User: The target is a Bsp6I-family type II restriction endonuclease from Campylobacter, possibly just one domain: MAKVKVDFVKIDEARFVEVCRLYFMWKDLNNSIKSWTSRGINIPDVISEQMVCFALNLLWNKGSKGGDATDENGALIEIKATSNYNSDLSSFSPDTKFDRLLFFRLDMQHNFADIYDIGFDGNSFKTLKVNNTQTVADHQAMGRRPRLQLIQIIDKFGIKPLCRIDIVGRNIIK

The starting minibinder is: EEEESEEELADAILDSGYSALVRIARRLIQEAPENGSGEEADEQIDKIADQIQRALQRMLLAYLEYRERLREEEERRRQ

Structure prediction before any mutation:
Amino acid sequence: MAKVKVDFVKIDEARFVEVCRLYFMWKDLNNSIKSWTSRGINIPDVISEQMVCFALNLLWNKGSKGGDATDENGALIEIKATSNYNSDLSSFSPDTKFDRLLFFRLDMQHNFADIYDIGFDGNSFKTLKVNNTQTVADHQAMGRRPRLQLIQIIDKFGIKPLCRIDIVGRNIIK
Amino acid sequence: EEEESEEELADAILDSGYSALVRIARRLIQEAPENGSGEEADEQIDKIADQIQRALQRMLLAYLEYRERLREEEERRRQ
């Protein structure tokens, strides 16, 4: 049996402040890339995941396996992020497993992110439609990576954000 | 003038690596249309963008881990 390396750590305020500073390094690079081509780069997981974990008082997995985060009850948490507030396309591994799915929705123009709990675990996630005729489960059975527009799911189910991260102010707004 | 802190050195190293990443990214992206056309160029740019993102991710992780070790060493000295 292969061991999963997990290294869950608490994100304190000092680390959060540092991550907020590093956000602007990514943003500057992304803006440069977009000036050279039509494509950018999405916010690195090391930035978005730590911001989410600080905002929601979760433990961040800095290891290579075992999910993105956990809470005080040991739930396995998956975190997806978009750098485009108005659209996304989130890809999942064919064998993804989680108890909670969180979504980091960045507004680069105003430097804030809304954090959503999508309200699905890894089992109920399988029932979601990836297109008109297929579900996540159908794609998983084929070994394909299901891709979902989580913003559309938020709109369809009327999901409201848990909080807002003000990256400039280094503050969590509830 | 006083000795620069280890934190200032860490930031200088990060800034230097970041500047190099920006230069490499510009070169790779601007060369991709020359190596292909249409869909081939788009696929190359997608691959390059993913590589740039992963490089930035690893650089930021290394920086944050180093800062954490400096913070821990400072705490021990004060004890």

Where does it sit?

Advisor: Its two helices lie across a largely hydrophobic target surface that includes L22, M25, L29, I33, W36, V46 and I47. Target R15, E18 and R21 form a charged edge, and a loop runs from T37 to P44. Every structure and binding outcome here comes from a prediction model, with nothing measured in an assay.

User: Binder A25, in the first helix, only grazes target W36. A25T: keep or toss?

Advisor: Toss; predicted binding worsens sharply. Threonine presses against target I33 and W36, while binder I29 loses target T37. A branched side chain may crowd this spot.

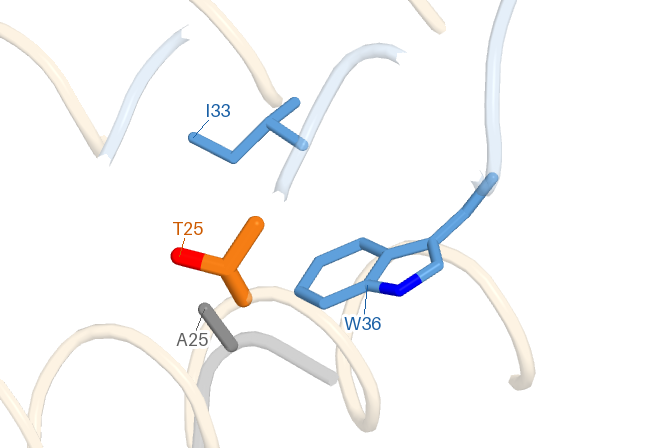
A25T near target I33 and W36, with the old side chain gray, the new one orange and target residues blue. Only one of the repeated predictions is pictured each time, with dashes for its possible hydrogen bonds; only those that persist from model to model count as bonds in the text.

User: Binder I45, in the second helix, rests against target T37 and R39. Does I45E make a weaker binder?

Advisor: Yes, much weaker in the prediction. Glutamate gains a hydrogen bond to target S38 and a salt bridge to R39, but these exposed polar contacts probably cannot replace the lost hydrophobic packing.

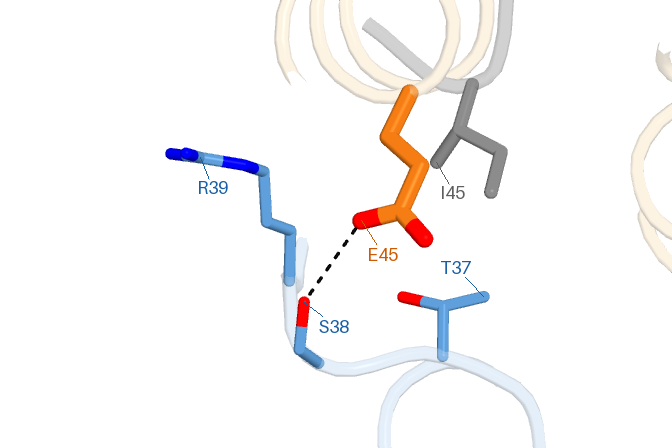
I45E with target T37, S38 and R39.

User: Binder D46 pairs with target R39, D50 has no steady partner, L64 touches target R15, E18 and L22, and E68 pairs with R15. D46W, D50Y, L64N and E68N together would impair recognition. True?

Advisor: True, predicted recognition suffers badly. The model cannot place this variant reliably, so its contacts are unknown. Removing two salt-bridging residues and a well-packed leucine could explain it.

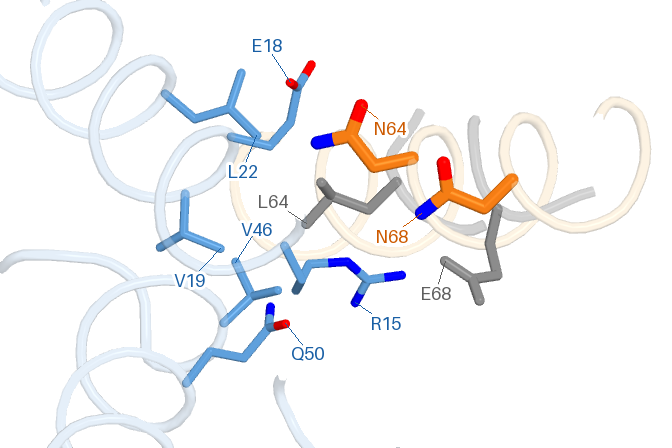
L64N and E68N laid onto the template's pose, near target R15, E18 and L22.

User: Binder D11 pairs with target R21, L14 touches target M25, and A25 and D46 are as before. Does combining D11S, L14V, A25R and D46W weaken or strengthen association?

Advisor: It weakens predicted association greatly, again leaving the placement uncertain. Both unplaced variants contain D46W, but neither isolates it.

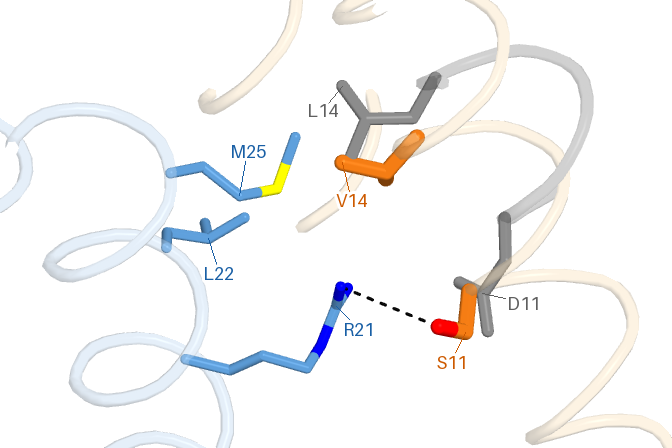
L14V and D11S with target R21, L22 and M25.

User: Binder R26 lies against target W36. Tell me whether R26F binds better or worse than the template, our best design so far.

Advisor: Far worse, as modelled. Phenylalanine still meets W36, while binder Y18 loses a backbone hydrogen bond to target M25 and binder I45 loses target R39. The ring may shift the binder, though the local contacts don't explain so large a drop.

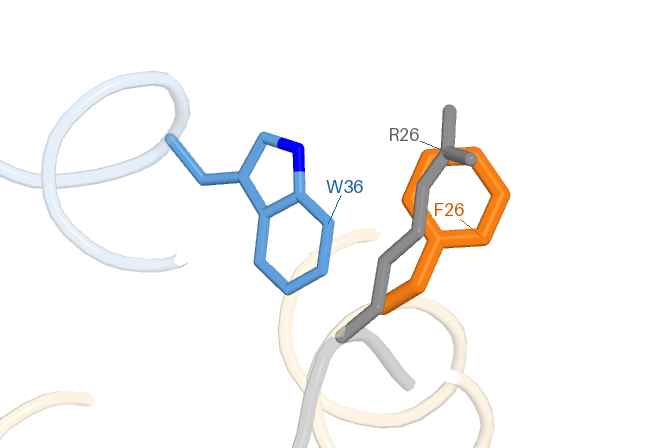
R26F beside target W36.

User: Binder A10 has no steady contact, A25 skims target W36, L60 touches target L22, V46 and I47, and E68 pairs with target R15. A10N, A25T, L60F and E68Q together: keep or toss?

Advisor: Toss; predicted binding worsens. F60 reaches target M25 and W26 but leaves V46, Q68 holds R15 by only a hydrogen bond, and binder R26 and I29 lose packing. The drop is smaller than with A25T alone, so something else here may compensate.

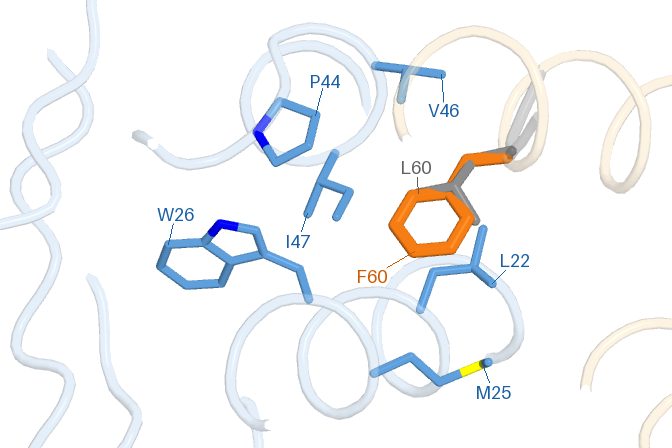
L60F among target L22, M25, W26, V46 and I47.

User: Binder Q57 touches target P44 and V46 and hydrogen-bonds to the backbone of D45 and V46. Is Q57H a weaker binder?

Advisor: Yes, predicted to be far weaker. Histidine hydrogen-bonds to D45 and touches V46, but both backbone bonds disappear, as do binder Y18's. Glutamine's flexible amide probably fits that backbone in a way the ring cannot.

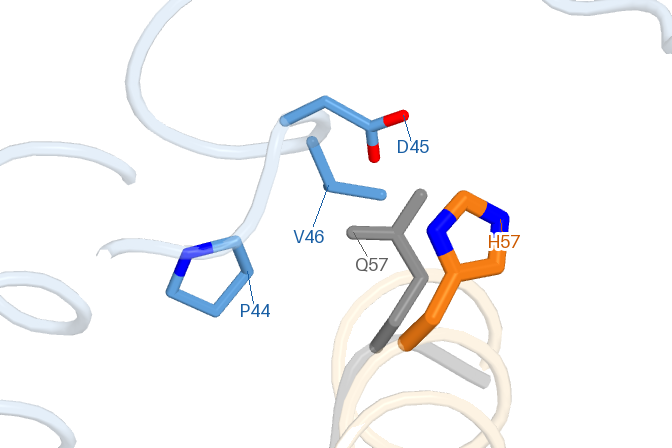
Q57H with target P44, D45 and V46.

User: Binder L14 touches target M25, R26 and more faintly Q30 touch target W36, and Q57 holds the target backbone. L14F, R26A, Q30S and Q57E would impair recognition. True?

Advisor: True, and severely, in the model. F14 adds target L22, A26 keeps W36 and S30 has no steady contact. E57 loses the V46 backbone bond and puts negative charge beside target D45, a plausible but unisolated cause.

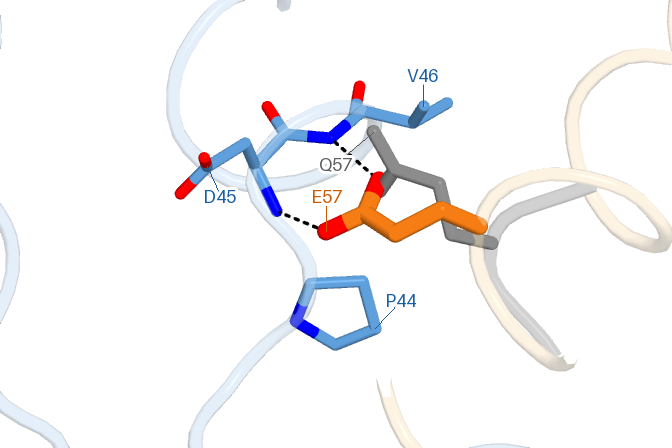
Q57E with target P44, D45 and V46.

User: Binder R67 pairs with target E18, near R21; R26, Q57 and L60 have their original contacts. Does combining R26K, Q57H, L60F and R67F weaken or strengthen association?

Advisor: It weakens it greatly, by prediction. K26 loses target W36, H57 keeps only V46, and F67 touches E18 without a salt bridge, though F60 again reaches M25 and W26. Q57H, costly alone, could account for much of this.

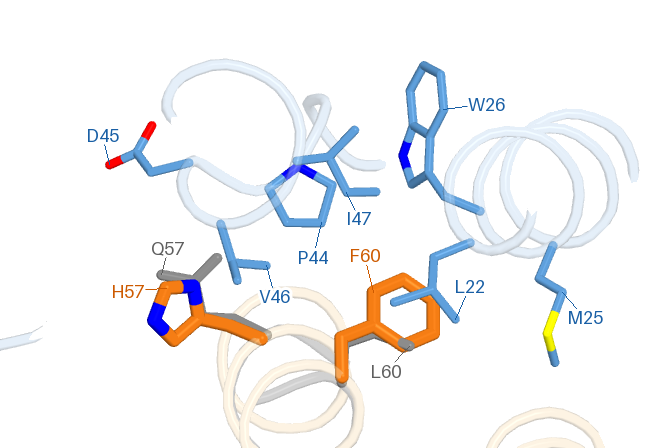
L60F and Q57H near target L22, M25, W26, D45 and V46.

User: Binder L60 sits against target L22, V46 and I47. Does L60F alone bind better or worse than the template?

Advisor: Better, as predicted, and it becomes the template. Phenylalanine keeps those contacts and adds target M25 and P44, while binder D15 gains a salt bridge to target R21. The ring likely fills this hydrophobic hollow more completely, a benefit apparently masked in the earlier combinations.

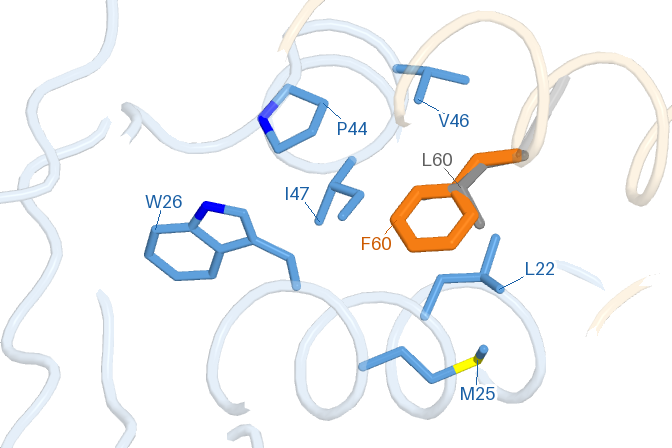
L60F with target L22, M25, P44, V46 and I47.

User: Binder D15 now pairs with target R21, Q53 touches target I41, F60 fills the hollow and R67 pairs with target E18. D15M, Q53M, F60R and R67H together: keep or toss?

Advisor: Toss; predicted binding worsens drastically, and the binder sits differently. R60 pairs with target E18 outside the hollow, M15 meets target M25 and L29, M53 meets target W26, P44 and V46, and H67 has no steady contact. The cost of burying arginine may drive the move.

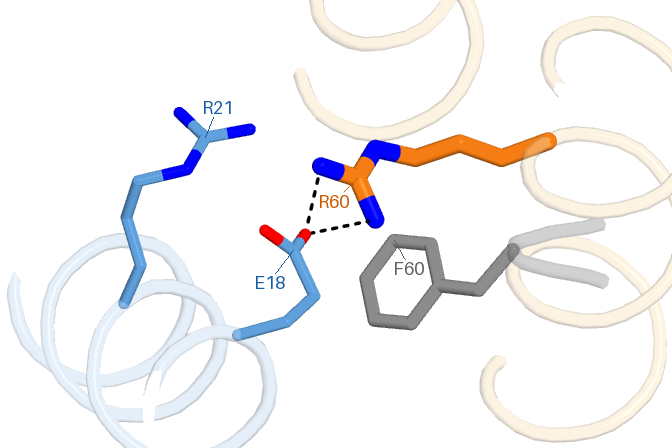
F60R near target E18 and R21, with the old binder laid onto the new pose.

User: Binder Q53 leans on target I41. Does Q53Y make a weaker binder?

Advisor: Not weaker, just about equivalent in the prediction, so the template stays. Tyrosine contacts target N42 and P44 and hydrogen-bonds to the D45 backbone, perhaps merely offsetting the loss of I41.

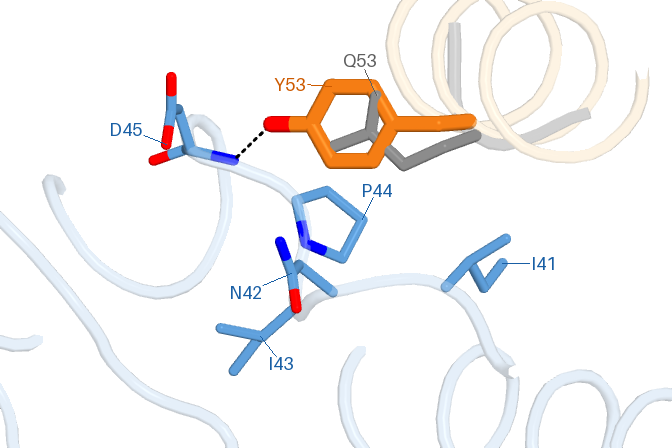
Q53Y along target I41, N42, P44 and D45.

User: Binder R26 touches target W36, P33 has no steady partner, A49 brushes target G40 and I41, and Q53 touches I41. R26K, P33Q, A49L and Q53Y would impair recognition. True?

Advisor: Not true; predicted recognition improves, and all four enter the template. K26 keeps target W36, Q33 hydrogen-bonds to its backbone, L49 nestles against target R39 and I41, and Y53 engages P44 and the D45 backbone. Leucine may supply the I41 packing that tyrosine gives up, but no single substitution can be credited.

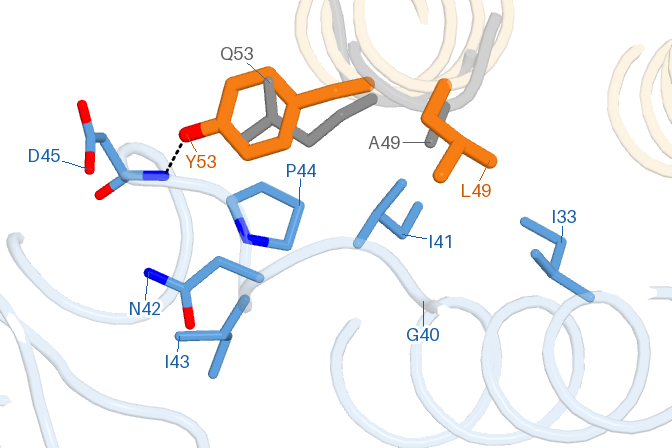
Q53Y and A49L near target G40, I41, P44 and D45.

User: Binder L14 touches target M25, L49 touches target R39 and I41, F60 occupies the hollow and R67 pairs with target E18. Does combining L14A, L49I, F60M and R67S weaken or strengthen association?

Advisor: It weakens modelled association. I49 adds target I33 and M60 keeps the hollow's contacts, but A14 hardly reaches M25 and S67 offers E18 only a hydrogen bond. Binder D15 also loses target R21. Several losses probably add up.

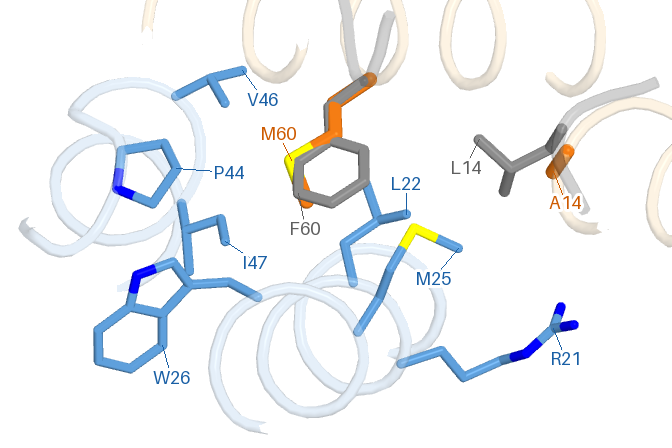
F60M and L14A near target R21, L22, M25, V46 and I47.

User: Binder E68 forms a salt bridge with target R15. Is E68M better or worse than the template?

Advisor: Neither; predicted binding looks about equal, and E68 stays. Methionine only brushes target R15 and K62, suggesting that this peripheral salt bridge contributes little.

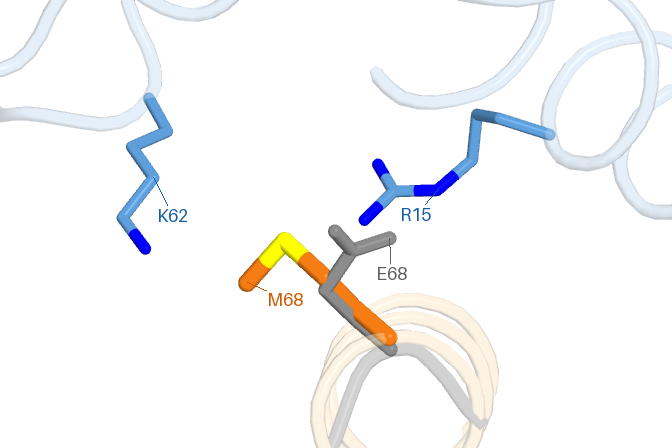
E68M near target R15 and K62.

User: Which design is best overall, and what does this target want?

Advisor: The best carries R26K, P33Q, A49L, Q53Y and L60F, with a confidently modelled interface and better predicted binding than the start: EEEESEEELADAILDSGYSALVRIAKRLIQEAQENGSGEEADEQIDKILDQIYRALQRMFLAYLEYRERLREEEERRRQ

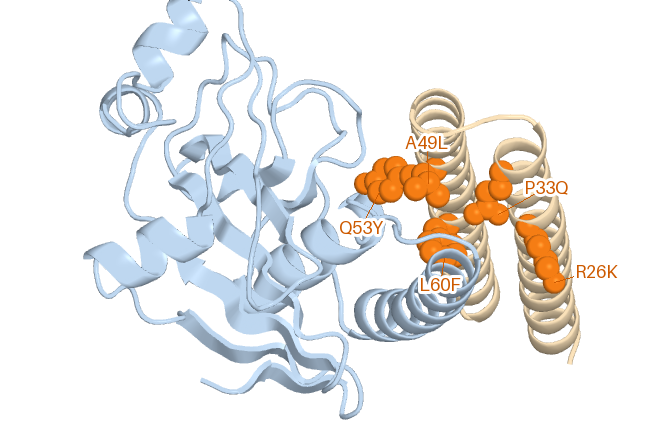
The final complex, with the target pale blue, the binder pale orange and side chains that differ from the start as orange spheres.

The predictions favor a hydrophobic center, with phenylalanine at binder position 60 against target L22, M25, V46 and I47, and glutamine at 57 to hold the D45 and V46 backbone. They prefer small alanine at binder 25, hydrophobic isoleucine at 45, and arginine or lysine over phenylalanine at 26. Binder K26, Q33, L49 and Y53 are favored as a group along target W36 and the adjoining loop.

Binder L14 and L64 and the salt bridges from D11, D15, D46 and R67 seem worth keeping, although they change only in combinations; position 68 is more forgiving. The predictions discourage histidine at 57, crowding at 25, trading packing for charge at 45 and, less certainly, a charged side chain at 60.